# Mutating an antibody Fv against cystatin Hv-CPI6

The target is cystatin Hv-CPI6 from Cucumis.

Target sequence: MGRAEPIKDVNDSEVKFAAGQAVKIHNDQKHDTLVFIRVVNGLKQEVDTAKLYSLLIEATNGDGTHWGYIAKIKLWPKAPSHYDPYSHTFELISWEDPLKFWN

Starting Fv, numbered sequentially along each chain: VH: EVQLVESGGGLVQPGGSLRLSCVASGFTFSSYAMNWVRQAPGKGLEWLSYISSDGSSIYYADSVKGRFTISRDNAKNSMYLQMNSLRAEDTAVYYCVRELDGEEINEITNAFDSWGQGTLVTVSS VL: DIVMTQSPLSLPVTPGEPASISCRSSQSLLQVGVTFLDWYLQKPGQSPQLLIYLASKRASGVPDRFSGSGSGTDFTLKISRVEAEDVGVYYCMQSLDDPTFGQGTRLEIK

Predicted complex (target, then binder):
């Protein structure tokens, strides 16, 4: 068990990939059409053999309005492959209702 | 019953060294992150160091970085603080502190849920 | 470092009356719906004990006369009816980064 701590670089490739997977899983599960824009901030924590990301994700449904979503997603590393440098198993733990980012 | 028992405090001259120990019981020690916190006589609390449950992540306060070393031995249910180059301002009661396990309560938290009774370190000429 | 500022530093209270302690952080402690603000009580001659975590959640065994509230940078610990056993020094702590404590508020019966 590690300390929950802020993500220092929200543009890190693993963080962005985890956020994109969270949006994809959410869209598939809820039949939604959100478009991922960016990670605003987040927390990371080592939990047993996984990483837990808690992310504030900015997304839109294409109407020009940006919304904030809080997603918890677990990643387990698996052997990296030549075709997928982000070889992880993903589990979306939670997805929270949107927060309005912009006025 | 959760218990944390510190030992190894005492009187030491400036520039000296001490090794503090903390023995844990009543919980699965290897599942918890641990901290050291100190309190100078009549003063407030100062966090000093953190070690993750498997020892893979370690942090230090700037005031002790380079002089103090935290470690743990999960087989002995023990945590340690090696204190070198001691100064008068290191005089304090030193607490062994357990970090709350957020997984058990389904929360994300770094709160300190259990504290030992403390061991006094006096650095004096 | 995140600076934590408490007020008042000394709080004399008549038994049975409410008490309120303020804590302010130099930056927001809110991240992704999590507020990294905790409260501790150190009774005379004792080690600190956890009272409140996540700004508002009572630790196990803490009476419901203790409550925490606050937003981003401004936090309050309230005791609805002070009892003699509540005497001690109250500390707020942020744990968003390397932990830092407020200066402490000494609660005394007058």
């Amino acid at each position: 068990m590690g300390r929950a701590e802020p993500i220092k670089d929200v543009n890190d490739s693993e963080v962005k990939f985890a956020a994109g997977q969270a949006v994809k899983i959410h869209n598939d599960q809820k039949h939604d059409t959100l478009v991922f824009i960016r990670v605003v901030n987040g927390l990371k924590q080592e939990v047993d053999t996984a990483k837990l990301y808690s992310l504030l994700i900015e997304a839109t449904n294409g109407d020009g309005t940006h919304w904030g979503y809080i997603a918890k997603i677990k990643l387990w590393p698996k052997a990296p492959s030549h075709y997928d440098p982000y070889s992880h198993t993903f589990e979306l733990i939670s997805w929270e209702d949107p927060l309005k980012f912009w006025n | 019953e959760v218990q944390l028992v510190e030992s190894g405090g005492g009187l030491v001259q400036p520039g000296g060294s001490l090794r503090l120990s903390c023995v844990a019981s009543g919980f699965t020690f290897s599942s918890y992150a641990m901290n050291w916190v100190r309190q100078a006589p009549g003063k407030g609390l100062e966090w000093l160091s953190y070690i993750s449950s498997d020892g893979s992540s370690i942090y230090y306060a700037d005031s002790v970085k380079g002089r103090f070393t935290i470690s743990r031995d999960n087989a002995k249910n023990s945590m340690y603080l090696q204190m070198n180059s001691l100064r008068a301002e290191d005089t304090a009661v030193y607490y062994c502190v357990r970090e709350l396990d957020g997984e058990e309560i389904n929360e994300i938290t770094n709160a300190f849920d259990s504290w030992g009774q403390g061991t006094l370190v006096t650095v004096s000429s | 470092d995140i600076v934590m500022t408490q007020s008042p530093l000394s709080l004399p209270v008549t038994p049975g009356e409410p008490a309120s302690i303020s804590c302010r952080s130099s930056q927001s402690l809110l991240q992704v719906g999590v507020t990294f603000l905790d409260w501790y009580l150190q009774k005379p001659g004792q080690s600190p004990q956890l009272l409140i975590y996540l700004a508002s959640k009572r630790a196990s065994g803490v009476p419901d006369r203790f409550s925490g509230s606050g937003s981003g940078t401004d936090f309050t610990l309230k005791i609805s009816r002070v009892e003699a056993e509540d005497v001690g020094v109250y500390y707020c702590m942020q744990s968003l980064d390397d932990p830092t404590f407020g200066q402490g508020t000494r609660l005394e019966i007058k």

All structures and binding changes here are computed predictions, not measurements.

## Step 1: VH Y59W + VL L96F

As long as VH Y59W + VL L96F is included, the binder is predicted to fall far short of the starting design, which stays the baseline. VH Tyr59 in CDR-H2 lies against target Arg3 and hydrogen-bonds to target Glu5, while VL Leu96 in CDR-L3 rests on target Pro6. The double mutant cannot be placed reliably. Added bulk or the missing hydroxyl could be responsible, but neither mutation is isolated.

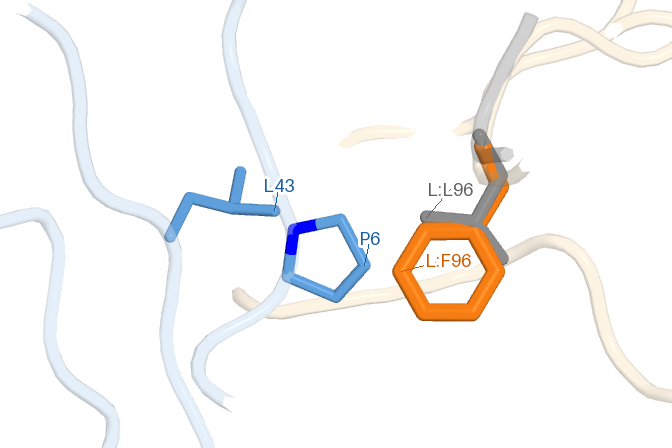
VL L96F beside target Pro6 and Leu43, with the old side chain gray, the new one orange and target residues blue. Each close-up shows one of several predicted models, with close polar atoms joined by dashes; the text follows the consensus of the predictions, so the two can differ.

## Step 2: VH E103D

Were the binder to take on VH E103D, the predicted result would be better binding. Glutamate at this CDR-H3 position packs against target Val47. Aspartate keeps that contact and adds a salt bridge to target Lys74. The shorter side chain seems to position its carboxylate well enough to outweigh the nearby like charge of target Asp48. The mutation enters the baseline.

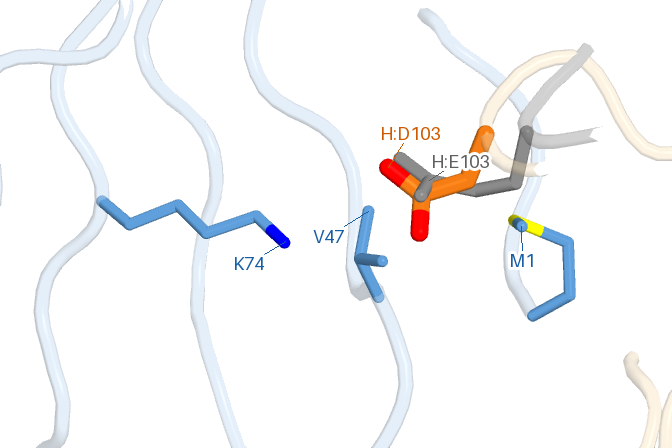
VH E103D with target Met1, Val47 and Lys74.

## Step 3: VH D101E

When VH D101E is applied, modelled binding weakens. Asp101 in CDR-H3 only grazes target Met1, whereas the longer glutamate packs against it. Meanwhile VH Ser53 loses its packing and backbone-to-backbone hydrogen bond with that methionine, and VH Asp103 leaves target Val47. Gains elsewhere, including a salt bridge from VH Glu104 to target Lys74, apparently do not compensate. VH Asp101 stays.

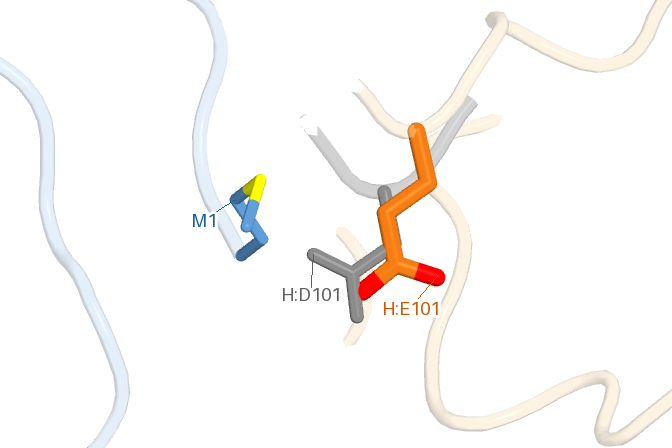
VH D101E beside target Met1.

## Step 4: VH G102S

VH G102S is expected to raise affinity for the target. The CDR-H3 glycine has no stable contact, but serine hydrogen-bonds to target Gln45. Further along the loop, VH Asn106 and the backbone of VH Asp103 both gain hydrogen bonds to target Lys74, and the asparagine packs against target Ile93.

There are costs: VH Ile108 leaves target Lys72, VH Asn110 leaves target Arg3, and VL Gln31 loses a hydrogen bond to the backbone of target Gly42. On balance the loop seems better anchored to the target's strands, and the serine is carried forward.

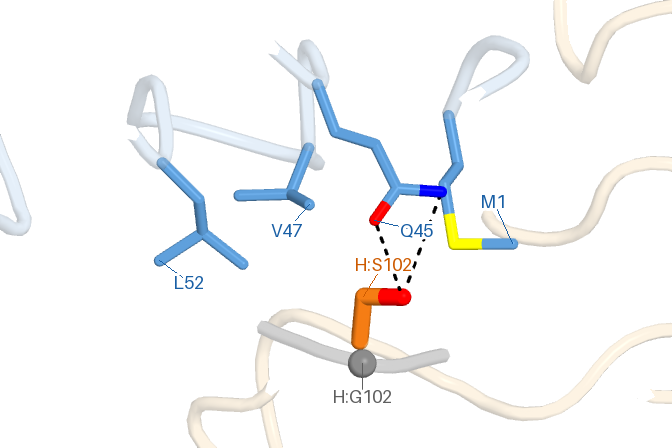
VH G102S with target Met1, Gln45, Val47 and Leu52, the earlier binder superposed on the variant's pose.

## Step 5: VH N110D + VL Q31M

Relative to the baseline, VH N110D + VL Q31M greatly weakens the predicted association. VH Asn110 in CDR-H3 hydrogen-bonds to the target's Ala4 backbone and Gln45, and VL Gln31 in CDR-L1 sits against target Leu43. The variant has no trustworthy pose from which to read new contacts. Trading an amide donor for a negative charge may upset those hydrogen bonds, though this pair cannot establish that. Neither mutation is kept.

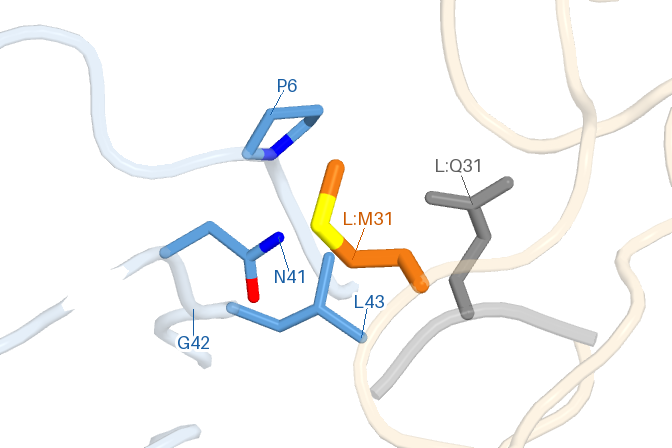
VL Q31M with target Pro6, Asn41, Gly42 and Leu43.

## Step 6: VH Y59D + VL Q31M

The computed outcome of VH Y59D + VL Q31M is a loss of binding. VL Met31 keeps the contact with target Leu43 and also reaches target Pro6, but VH Asp59 retains neither of the tyrosine's contacts, with target Arg3 and Glu5. CDR-H3 regains some packing while losing its hydrogen bonds to target Lys74 and its contact with target Ile93. A short carboxylate is plausibly a poor substitute for a ring lying along an arginine, although the two mutations are not separated here. The baseline stands.

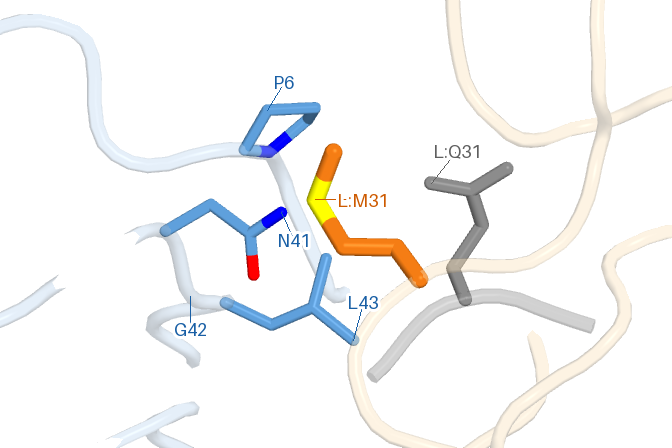
VL Q31M near target Pro6, Asn41, Gly42 and Leu43.

## Step 7: VH S31L + VL V32M

As long as it carries VH S31L + VL V32M, the binder is expected to underperform the baseline by a wide margin. In CDR-H1, leucine replaces the serine's hydrogen bond to target Asp48 with nonpolar packing against a charged group. In CDR-L1, methionine keeps most of the valine's contacts, including the backbone hydrogen bond to target Ser54, but loses target Leu55 and Leu56. Either the polar mismatch or the poorer hydrophobic fit could matter, and both mutations are dropped.

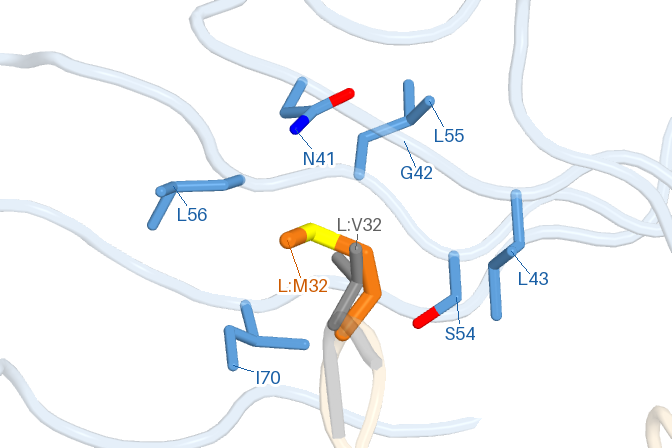
VL V32M among target Asn41, Gly42, Leu43, Ser54, Leu55, Leu56 and Ile70.

## Step 8: VH N110D

Were the binder to take on VH N110D alone, the result would be a large loss of predicted binding. The asparagine's hydrogen bonds to target Ala4 and Gln45 give way to a complex too uncertain to interpret. On this baseline, then, the aspartate is enough to cause a loss like that in step 5, and it is not adopted.

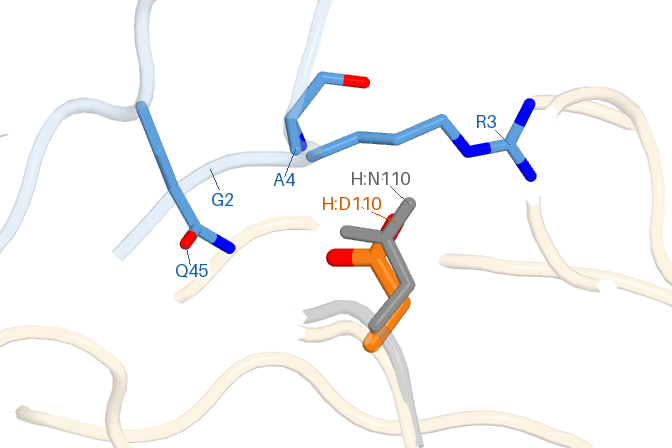
VH N110D with target Gly2, Arg3, Ala4 and Gln45, the variant superposed on the earlier pose.

## Step 9: VH L100Y

When VH L100Y is applied, binding is predicted to weaken sharply. Leucine and tyrosine alike only brush target Met1, so direct contact explains little. However, VH Asp103 and Asn106 lose their hydrogen bonds to target Lys74, suggesting that the larger ring disturbs the shape of CDR-H3. The leucine stays.

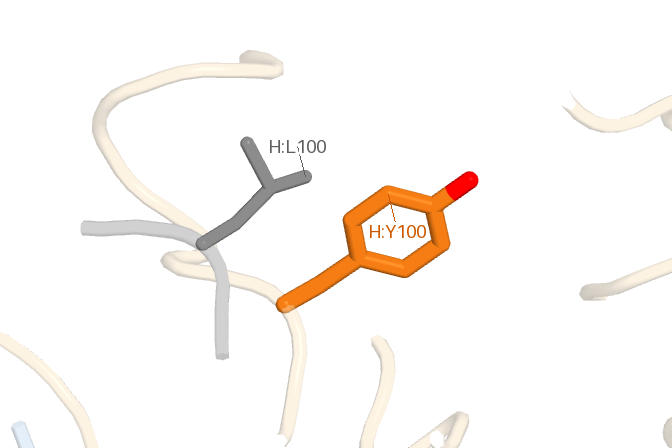
VH L100Y, with no target residue close enough to be drawn.

## Step 10: VL D98E

VL D98E is expected to leave affinity about where it is. Asp98 in CDR-L3 forms a salt bridge with target Arg3, while glutamate finds no lasting partner. That arginine instead gains packing from VH Asn110 and a hydrogen bond from the VL Ser95 backbone. CDR-H3 also loses a hydrogen bond to target Gln45 and gains one to target Thr49. These exchanges may roughly cancel, and the baseline keeps the aspartate.

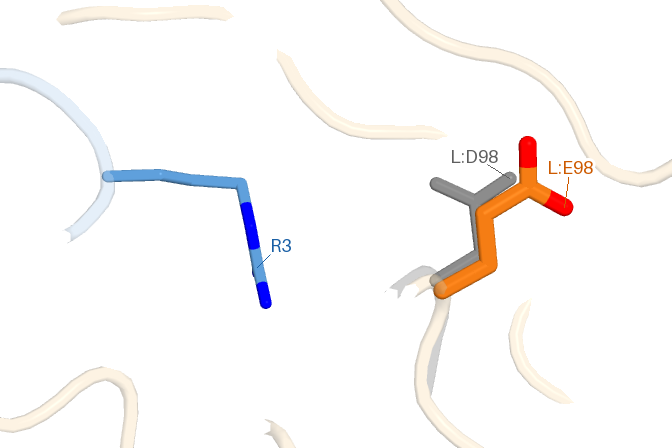
VL D98E beside target Arg3.

## Step 11: VH D113G + VL Q31M

Relative to the baseline, VH D113G + VL Q31M leaves the modelled association essentially unaltered. VH position 113, at the base of CDR-H3, has no stable target contact as either aspartate or glycine. VL Met31 again touches target Pro6 as well as Leu43, while VH Asn110 loses its hydrogen bond to target Gln45. The pair appears tolerated but is not carried forward.

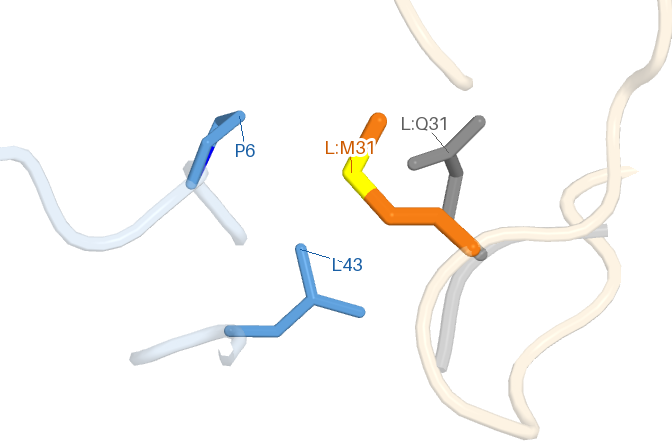
VL Q31M with target Pro6 and Leu43.

## Step 12: VH T109H + VL D98E

The predicted outcome of VH T109H + VL D98E is a large loss of binding. Thr109 in CDR-H3 hydrogen-bonds through its backbone to target Gln45, and VL Asp98 pairs with target Arg3. Neither replacement holds a contact, and the pose shifts. VH Glu99 picks up a salt bridge to target Arg3, but VH Tyr59 slides from that arginine to target Glu5, and VH Ser53 loses contacts with target Met1. Because VL D98E alone is about neutral, suspicion falls on the histidine, by itself or in combination. Both are discarded.

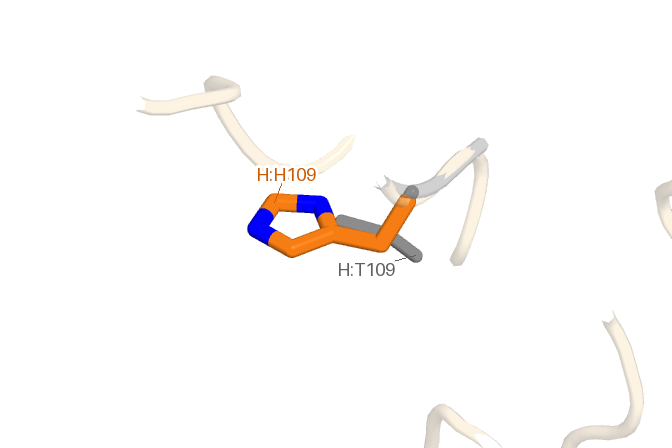
VH T109H, the earlier binder superposed on the variant's pose, with no target residue near enough to draw.

## Step 13: VL Q31D

With VL Q31D included, the binder is predicted to track the baseline closely. Aspartate rests against target Leu43 as glutamine does, and VH Asn110 loses its hydrogen bond to target Gln45 at no evident cost. This CDR-L1 contact seems not to need the amide, but the baseline keeps glutamine.

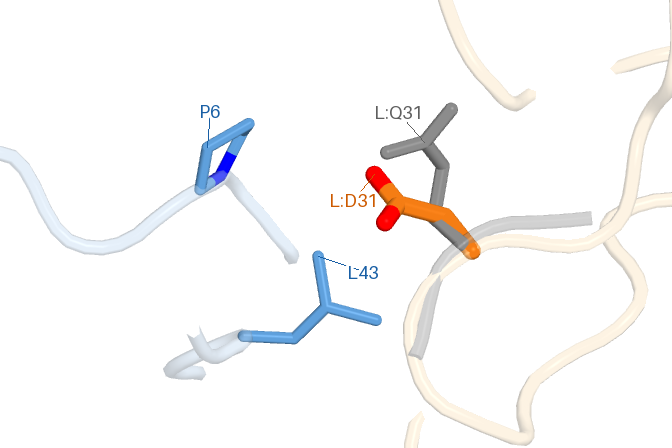
VL Q31D with target Pro6 and Leu43.

## Step 14: VH N110D + VH D113G

Were the binder to take on VH N110D + VH D113G, the result would be an improvement in predicted binding. VH Asp110 keeps the hydrogen bonds to the target's Ala4 backbone and Gln45, and adds packing against target Arg3. VH Gly113, like the aspartate it replaces, has no stable contact. Elsewhere, VH Ser31 packs against target Asp48, VH Asp103 bonds to the backbone of target Thr49, and VH Ile108 reaches target Leu43.

Context matters here, since N110D alone is strongly unfavorable and D113G is neutral alongside VL Q31M. Removing one carboxylate may let CDR-H3 accept another, or glycine may give the loop freedom to adjust. The contacts do not distinguish these ideas. Both mutations join the baseline.

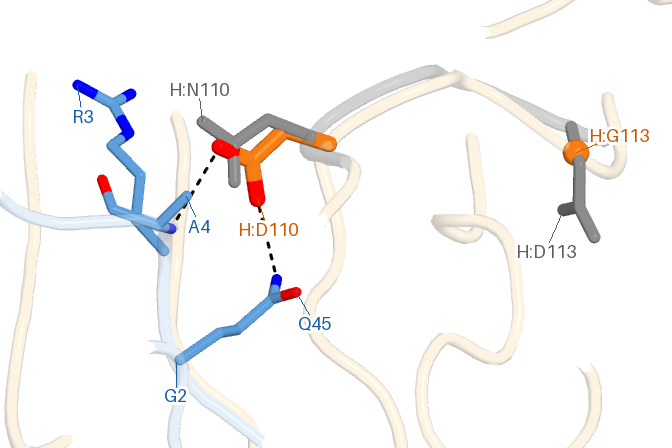
VH N110D + VH D113G with target Gly2, Arg3, Ala4 and Gln45.

## Step 15: VH E107W

When VH E107W is applied, computed binding weakens greatly. Glu107 in CDR-H3 only skims target Gln45 and Leu52, yet the tryptophan variant cannot be placed with confidence. Such light contacts do not explain the loss, though a bulky indole or the missing charge might alter the loop. The glutamate stays.

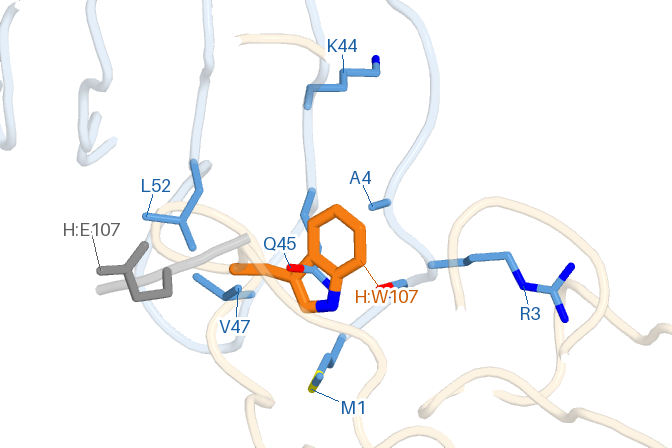
VH E107W near target Met1 to Ala4, Gln45 and Leu52, the variant superposed on the earlier pose.

## Step 16: VH I108Y

VH I108Y is expected to lower affinity substantially. Ile108 in CDR-H3 nestles against target Leu43, Gln45, Leu52, Tyr53 and Ser54, and with tyrosine no dependable pose emerges. This patch of strands probably suits a compact aliphatic side chain better than a long ring with a polar tip. The isoleucine is retained.

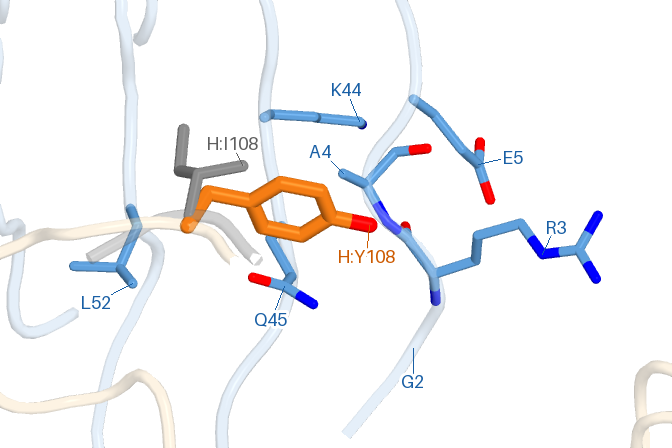
VH I108Y near target Gly2 to Glu5, Lys44, Gln45 and Leu52, the variant superposed on the earlier pose.

## Step 17: VH N106Q + VH D110I

Relative to the baseline, VH N106Q + VH D110I severely weakens the predicted association. In CDR-H3, Asn106 engages target Lys74 and Ile93, and Asp110 engages target Arg3, Ala4 and Gln45. The variant's placement is too uncertain to assign contacts. Glutamine may carry its amide too far, and isoleucine cannot form side-chain hydrogen bonds, but their effects cannot be separated. Neither is kept.

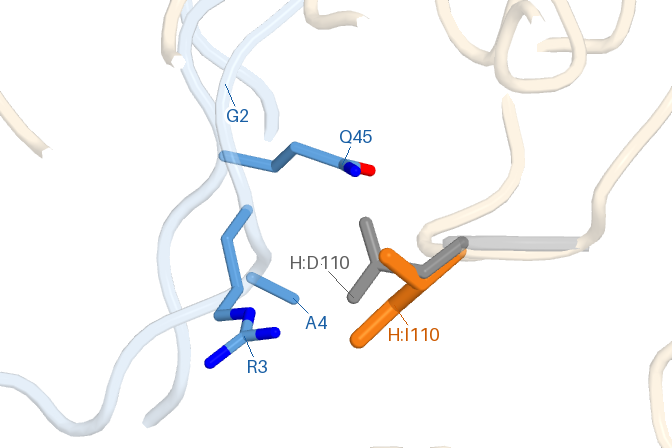
VH D110I with target Gly2, Arg3, Ala4 and Gln45.

## VH G102S + E103D + N110D + D113G

The best design is the baseline from step 14, which carries these four CDR-H3 mutations. It has a confidently modelled interface and is predicted to bind far better than the starting Fv.

Final sequence: VH: EVQLVESGGGLVQPGGSLRLSCVASGFTFSSYAMNWVRQAPGKGLEWLSYISSDGSSIYYADSVKGRFTISRDNAKNSMYLQMNSLRAEDTAVYYCVRELDSDEINEITDAFGSWGQGTLVTVSS VL: DIVMTQSPLSLPVTPGEPASISCRSSQSLLQVGVTFLDWYLQKPGQSPQLLIYLASKRASGVPDRFSGSGSGTDFTLKISRVEAEDVGVYYCMQSLDDPTFGQGTRLEIK

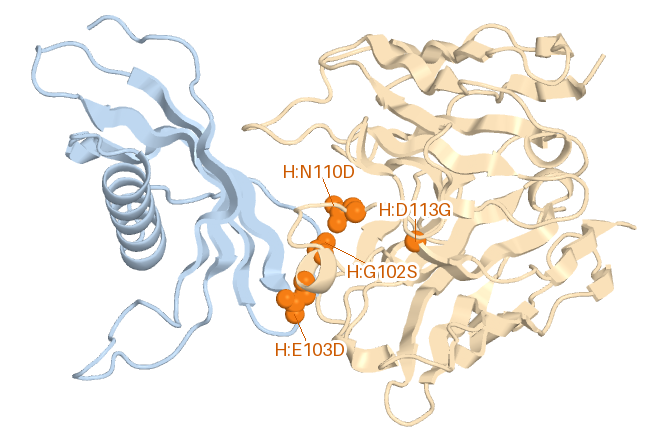
The whole final complex, with the target pale blue, the binder pale orange and the side chains that differ from the start as orange spheres.

## What this target wants from a binder

The predictions favor a CDR-H3 that meets the target's strands with short polar side chains. VH Ser102 hydrogen-bonds to target Gln45, supported by the VH Thr109 backbone, while VH Asp103 and Asn106 hold target Lys74. VH Asp110 links target Gln45 to the target's N-terminal segment, but is favored only together with VH Gly113.

That N-terminal segment is also held by VH Ser53 at target Met1, and by VH Tyr50, VH Tyr59 and VL Asp98 at target Arg3. In a separate target loop, Asp48 has a small hydrogen-bonding partner in VH Ser31.

Around target Leu43 and Ser54, the models favor compact, branched hydrophobic residues at VH Ile108 and VL Val32, with VL Val34 and Phe36 adding packing. VL positions 31 and 98 appear more forgiving, accepting aspartate and glutamate respectively without predicted gain.

The predictions argue against aromatic bulk at VH positions 100, 107 and 108, and against the longer acid at VH 101 or 103. More tentatively, since the evidence comes from paired mutations, they favor leaving VH Ser31, Tyr59, Asn106 and Thr109 and VL Val32 and Leu96 alone. Even CDR-H3 residues that hardly touch the target deserve care, probably because they position the ones that do.